Interviewer: The target is a Rosoideae late embryogenesis abundant protein containing an LEA-2 subgroup domain: MTVFGLTVMKVKTPKAKWGEINVQSLTSVPATPSFDTKFTTQIRIKNTNWGPFKFDAGTATFQYQGAAIGQVAIPKSKAGMRSTKKIDVEVSLNTNALTSSTSLGSDLSSGVLTVTSQVQLKGKVELMLIMKKNKNASMDCTVAFDLSAKNVKSLECK

The starting binder is a nanobody: QVQLQESGGGVVGPGGSLRLACAFSGRIDSILMIAWFRQTPGEERDFVAAILMSGGITSYGDFVEGRFTITRDNAKNTVNLQMNFLKPEDTADYYCAALTVDEDGEQEDYWGQGTQVTVSS

This is the structural model for those sequences.
Amino acid sequence: MTVFGLTVMKVKTPKAKWGEINVQSLTSVPATPSFDTKFTTQIRIKNTNWGPFKFDAGTATFQYQGAAIGQVAIPKSKAGMRSTKKIDVEVSLNTNALTSSTSLGSDLSSGVLTVTSQVQLKGKVELMLIMKKNKNASMDCTVAFDLSAKNVKSLECK
Amino acid sequence: QVQLQESGGGVVGPGGSLRLACAFSGRIDSILMIAWFRQTPGEERDFVAAILMSGGITSYGDFVEGRFTITRDNAKNTVNLQMNFLKPEDTADYYCAALTVDEDGEQEDYWGQGTQVTVSS
């Protein structure tokens, strides 16, 4: 089998998502309003290619209604062929910069706060241990926090 | 159109050795690469080692740390994984897999059934 076989192969886009979110602390004060949480999770990068996906350092972001409430650094790393790379991270979110949000108070009073998160990890897939192709692993997740239970109600990633 | 059968798994003490074999048959000319993977219950599959069928280029997962060697035996149509200095962390089901390309240029993956390696302390 030859270099010709390599030229017809298709490179698959690696996928990223959050793993299980473990809330360490959560404070919700509807009257202020304010929301503050600290949790641990894993970014999981699934690589279905027959070659490693090596990616540059990146930043995962978190938003409430499009407004930034936190971020976490993702280190330069690689996901091996046909494998999922798991990287542990600690995330802190707060609404301190949302001084004029009118919906935050009512959302906090409702008992559930919904947060969105994205990342784009730029890198290369080394197909067949030889050929390199540029690929981005991206993530778009929605997290619903249960404010009374102080845990995650739901996590959905696209 | 490709069949894979693993053998050579078993139980060994820490620091011991095992030799796994992946016997392949069928459309051998369609095989581009054979690789070994391992999996523990409840976890995702990990890459162990790979060998290109043309040219013999090899690659290893980082955790291997020089302890394993992948080779091809053309006479027996096997790809072998020599595993030395085994640790309890190496306990897993080990799978061989083949990456093939058919006449239409489509990639296909073939997987063996697995062979258990247990390193007991």

Where do they meet?

Designer: Every structure and outcome here is computed rather than measured. The site is a hydrophobic patch of target W50, M81, M128, L129 and I130, bordered by M1, M9 and the basic K78, R82 and K85. The nanobody covers it with its three CDR loops and framework residues such as F37 and F47. Numbering runs sequentially along each chain, without an antibody scheme.

Interviewer: Each design is compared with its parent, the best so far. What do L32A, S59D and D109L do, one in each CDR?

Designer: The design ranks far lower, with no reliable placement on the target. In the parent, L32 rests against target M1 and M128, S59 meets target L129, and D109 hydrogen-bonds to target W50 and forms a salt bridge with R82. Any of the mutations could be responsible.

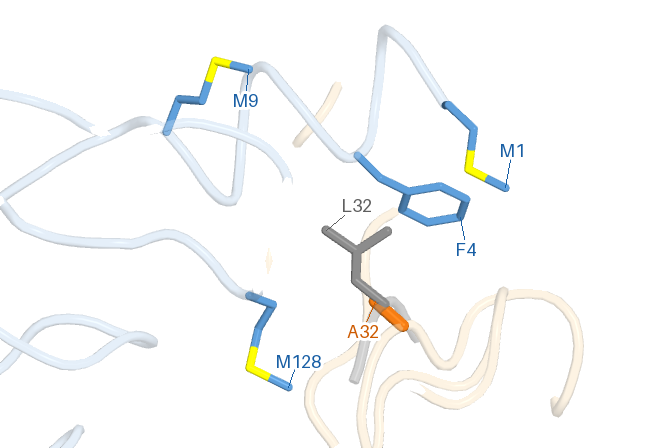
L32A beside target M1, F4, M9 and M128, with the old side chain gray, the new one orange and target residues blue. Only one of the repeated predictions is pictured each time, with dashes for its possible hydrogen bonds; the text follows the consensus of the predictions, so the two can differ.

Interviewer: And S59E alone, in CDR2?

Designer: It ranks about level, so the parent stays. The glutamate contacts target M128 instead of L129. Binder S54 picks up target T2, while binder L32 and M33 lose target M128 and M81 respectively, perhaps an even trade.

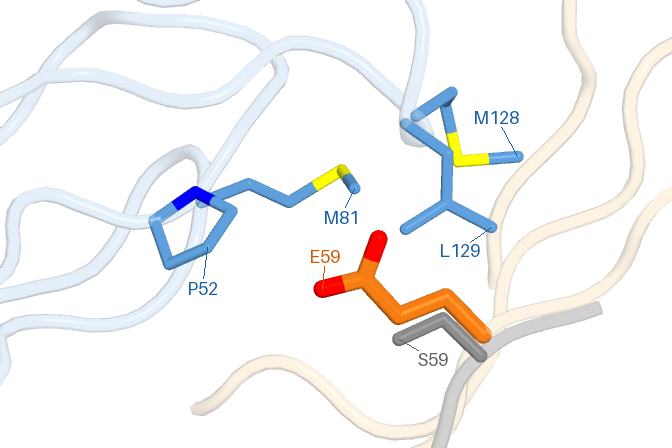
S59E with target P52, M81, M128 and L129.

Interviewer: What about L52R and I57L in CDR2, with Q107E in CDR3?

Designer: That comes out ahead in the prediction and becomes the parent. Where L52 lies against target M128, arginine hydrogen-bonds to its backbone. Position 57 stays peripheral, and E107 leaves target M9 to graze K10 and K12, whose charge should suit it. Binder R45 and F47 lose backbone hydrogen bonds to target S83. Arginine's bond may help, but no mutation is isolated.

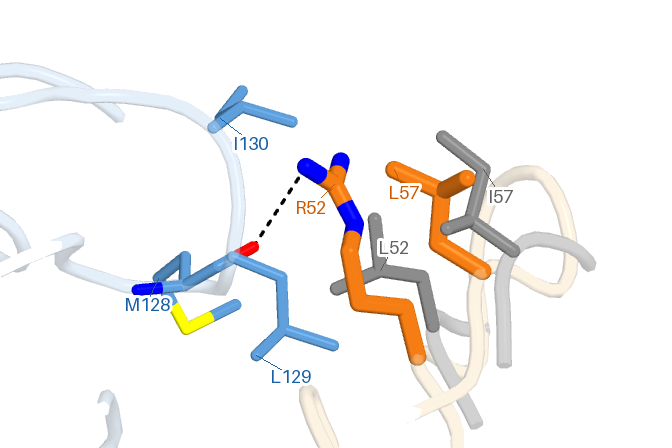
L52R and I57L with target M128, L129 and I130.

Interviewer: How does M33S fare, in CDR1?

Designer: It is a much poorer predicted binder, lacking a dependable docking position. The parent's methionine nestles among target W50, M81, M128 and L129. Small, polar serine probably leaves that hydrophobic space empty.

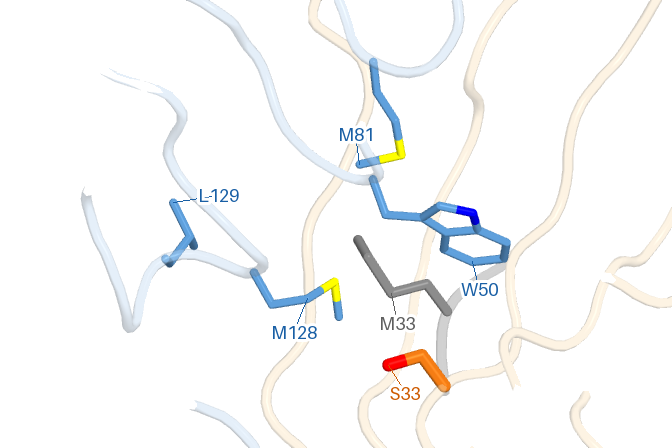
M33S with target W50, M81, M128 and L129.

Interviewer: And M33V with A35Y, in the same loop?

Designer: This falls far behind in the prediction, and its placement is uncertain. Valine is shorter than methionine, while tyrosine may crowd target W50, which the parent's A35 already touches. Either could do the damage.

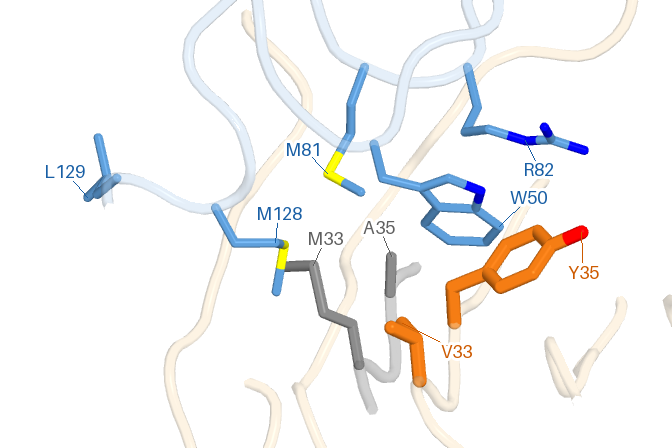
M33V and A35Y with target W50, M81, R82, M128 and L129.

Interviewer: What of A35F, L57I and A98V, across the three CDRs?

Designer: The design ranks far lower, with no trustworthy complex to inspect. L57I merely restores the starting residue. The parent's A35 and A98 both lie by target W50, so I suspect there is little room for larger side chains.

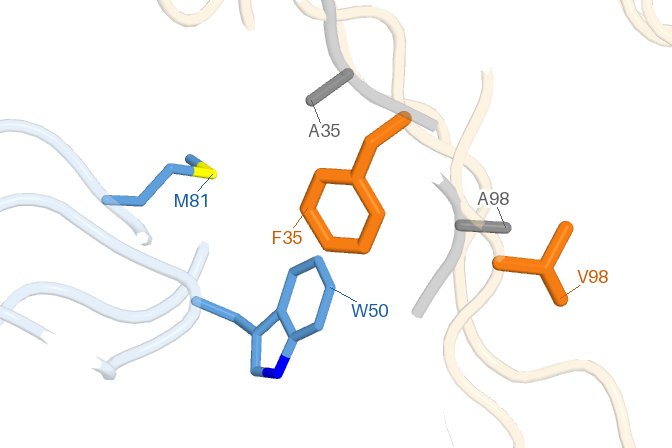
A35F and A98V with target W50 and M81.

Interviewer: What happens with M33I?

Designer: The modelled interface deteriorates sharply. Isoleucine keeps target W50 but loses M81, M128 and L129, although binder F47 regains its backbone bond to target S83. Hydrophobicity alone seems insufficient: methionine's long, flexible chain probably reaches where a branched one cannot.

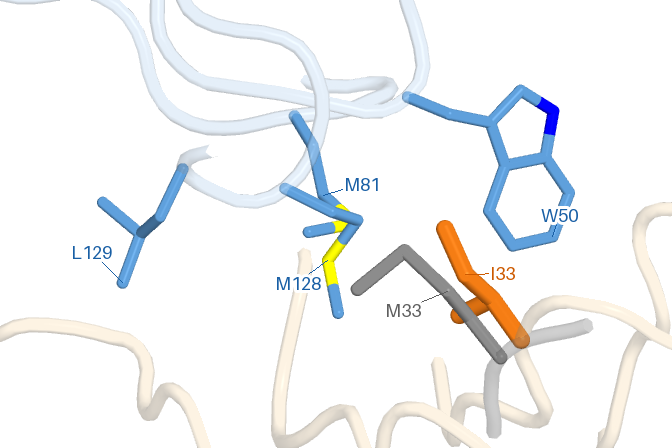
M33I with target W50, M81, M128 and L129.

Interviewer: And L57F with A98H?

Designer: That design ranks lower. F57 settles against target I130, and H98, like alanine, only skims target W50. Meanwhile binder R52 and D109 lose their hydrogen bonds to target M128 and W50, which may outweigh the added packing.

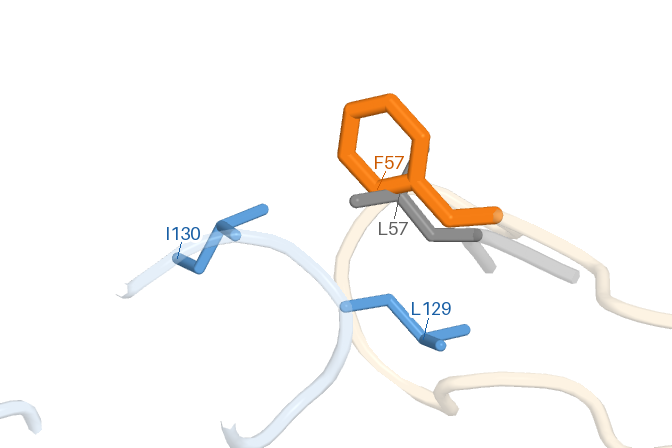
L57F with target L129 and I130.

Interviewer: How about E107D and D109E, in CDR3?

Designer: The ranking is essentially unchanged, and neither is kept. D107 lies against target M9 instead of grazing the lysines. E109 preserves the hydrogen bond to target W50 and the salt bridge to R82, suggesting that the carboxylate matters more than side-chain length.

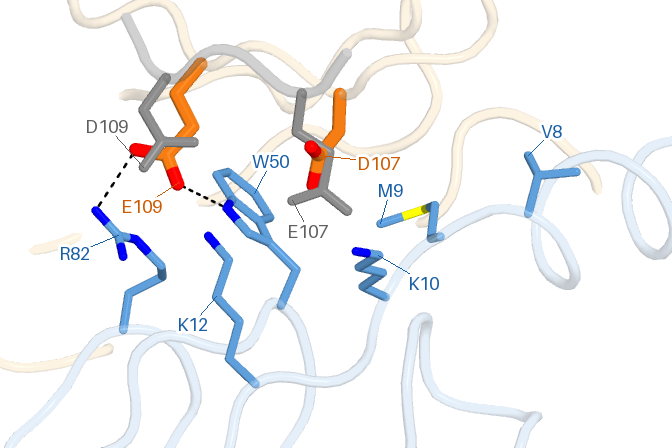
D109E and E107D with target V8, M9, K10, K12, W50 and R82.

Interviewer: What does L99P do, also in CDR3?

Designer: The modelled interface improves, giving a new parent. Proline retains leucine's contact with target W50 and adds M128. Elsewhere, binder L32 reaches target M9, binder F37 reaches target W50, and binder F47 recovers its backbone bond to target S83. Proline's ring restricts the backbone and may hold the loop in a better-fitting shape.

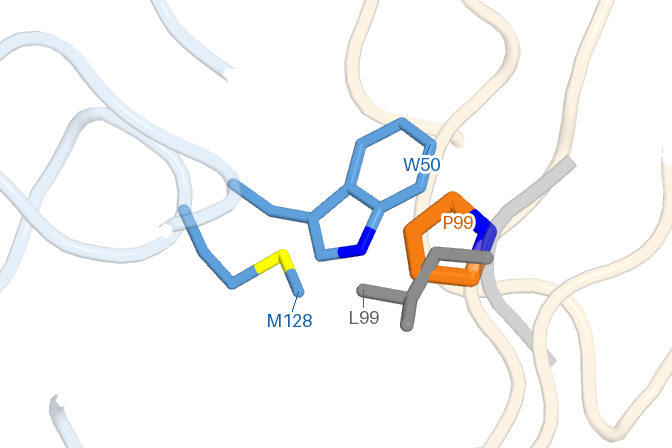
L99P with target W50 and M128.

Interviewer: And L57G with D109S?

Designer: It comes out behind in the prediction. Glycine gives up most of the contact L57 now makes with target L129. Serine still touches target W50 but loses that hydrogen bond and the R82 salt bridge. Binder R52 also loses its bond to target M128. A new salt bridge from binder E107 to target K12 apparently cannot compensate.

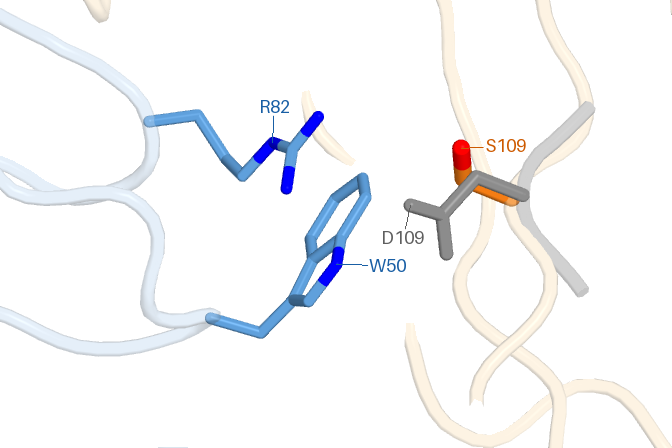
D109S with target W50 and R82.

Interviewer: What about M33Y with R52W?

Designer: This is a far poorer predicted binder, with no convincing bound arrangement. Tyrosine may be too bulky and rigid for methionine's niche. Tryptophan replaces an arginine that bonds to the target's M128 backbone and lies along L129 and I130. Their effects cannot be separated.

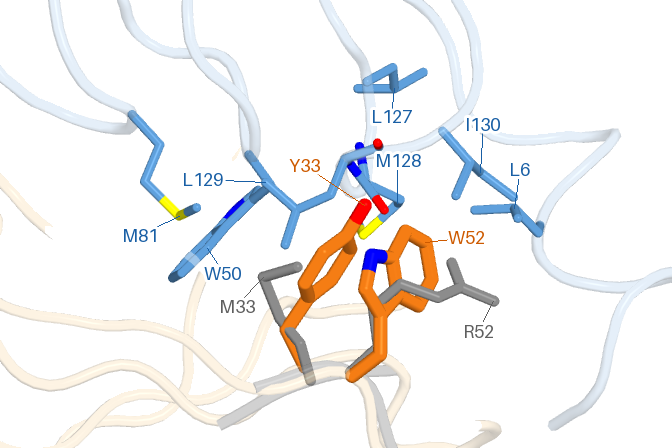
M33Y and R52W laid onto the parent's pose, with target L6, W50, M81, L127, M128, L129 and I130.

Interviewer: How does P99D fare?

Designer: It ranks much lower. Aspartate keeps target W50 but loses M128, and binder L32, F37 and R52 lose target M9, W50 and L129 respectively. Despite some gains elsewhere, placing a charge against this hydrophobic patch is probably costly, as is releasing proline's constraint.

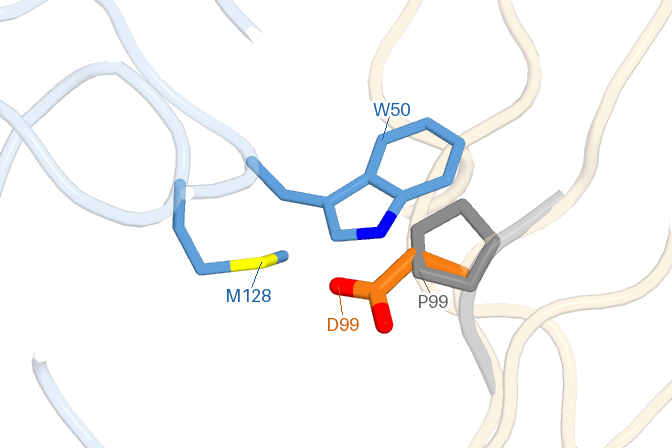
P99D with target W50 and M128.

Interviewer: And D29S, in CDR1, with S59E?

Designer: The pair gives a better predicted binder and is carried forward. D29 only brushes target M1, and serine makes no lasting contact. E59 keeps target L129 and adds a salt bridge to K78. Binder Y60 gains a backbone hydrogen bond to that lysine, binder D62 leans against it, and binder F47 meets target G80. Charge pairing is a plausible explanation, but S59E alone makes neither that bridge nor a gain in the starting design, so D29S or the intervening mutations may matter.

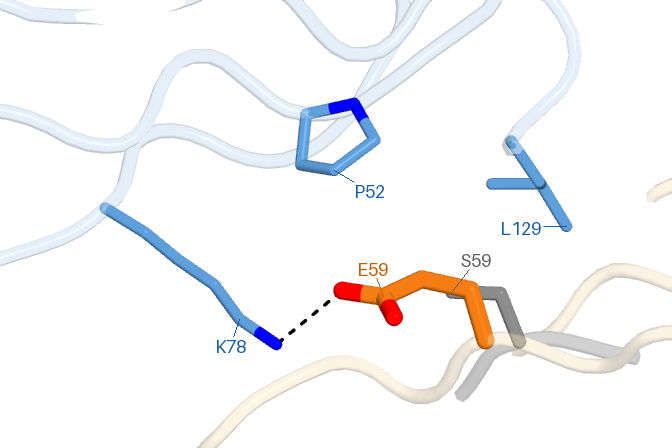
S59E with target P52, K78 and L129.

Interviewer: What about S54N, in CDR2, with P99L?

Designer: The modelled interface deteriorates, so the parent stands. Position 54 loses its faint contact with target M1. Leucine touches target M9, W50 and M128, so its own contacts don't explain the drop. Binder F37, however, loses target W50 and M81. That fits an indirect role for proline, though S54N may contribute.

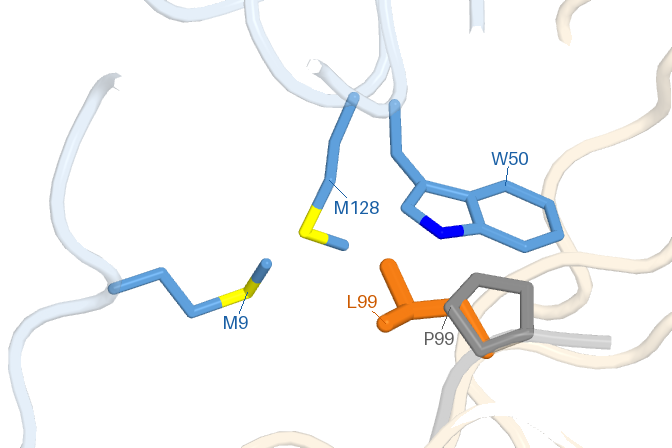
P99L with target M9, W50 and M128.

Interviewer: Which design is best overall?

Designer: The one carrying D29S, L52R, I57L, S59E, L99P and Q107E, which ranks far above the start and has a confidently predicted interface: QVQLQESGGGVVGPGGSLRLACAFSGRISSILMIAWFRQTPGEERDFVAAIRMSGGLTEYGDFVEGRFTITRDNAKNTVNLQMNFLKPEDTADYYCAAPTVDEDGEEEDYWGQGTQVTVSS

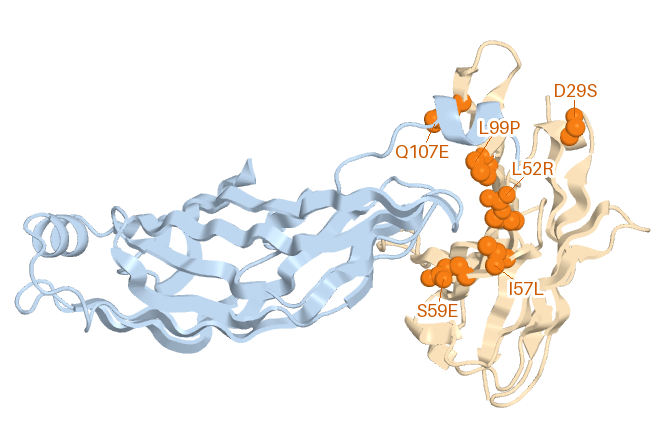
The whole final complex, with the target pale blue, the binder pale orange and side chains that differ from the start as orange spheres.

Interviewer: So what does this target want from a binder?

Designer: The predictions favor a closely fitted hydrophobic centre. Single mutations support methionine at binder position 33, against target M81, M128 and L129, and proline at 99, against target W50 and M128. Framework F37 and F47 help cover target M81, though neither is varied.

Around that centre, with less certainty because the mutations come in groups, they favor arginine at 52 for the target's M128 backbone, a carboxylate at 109 for target W50 and R82, and glutamate at 59 joining binder D62 at target K78.

They argue against small or branched residues at 33 and aspartate at 99, and more tentatively against aromatics at 33 or 35 and losing the acid at 109.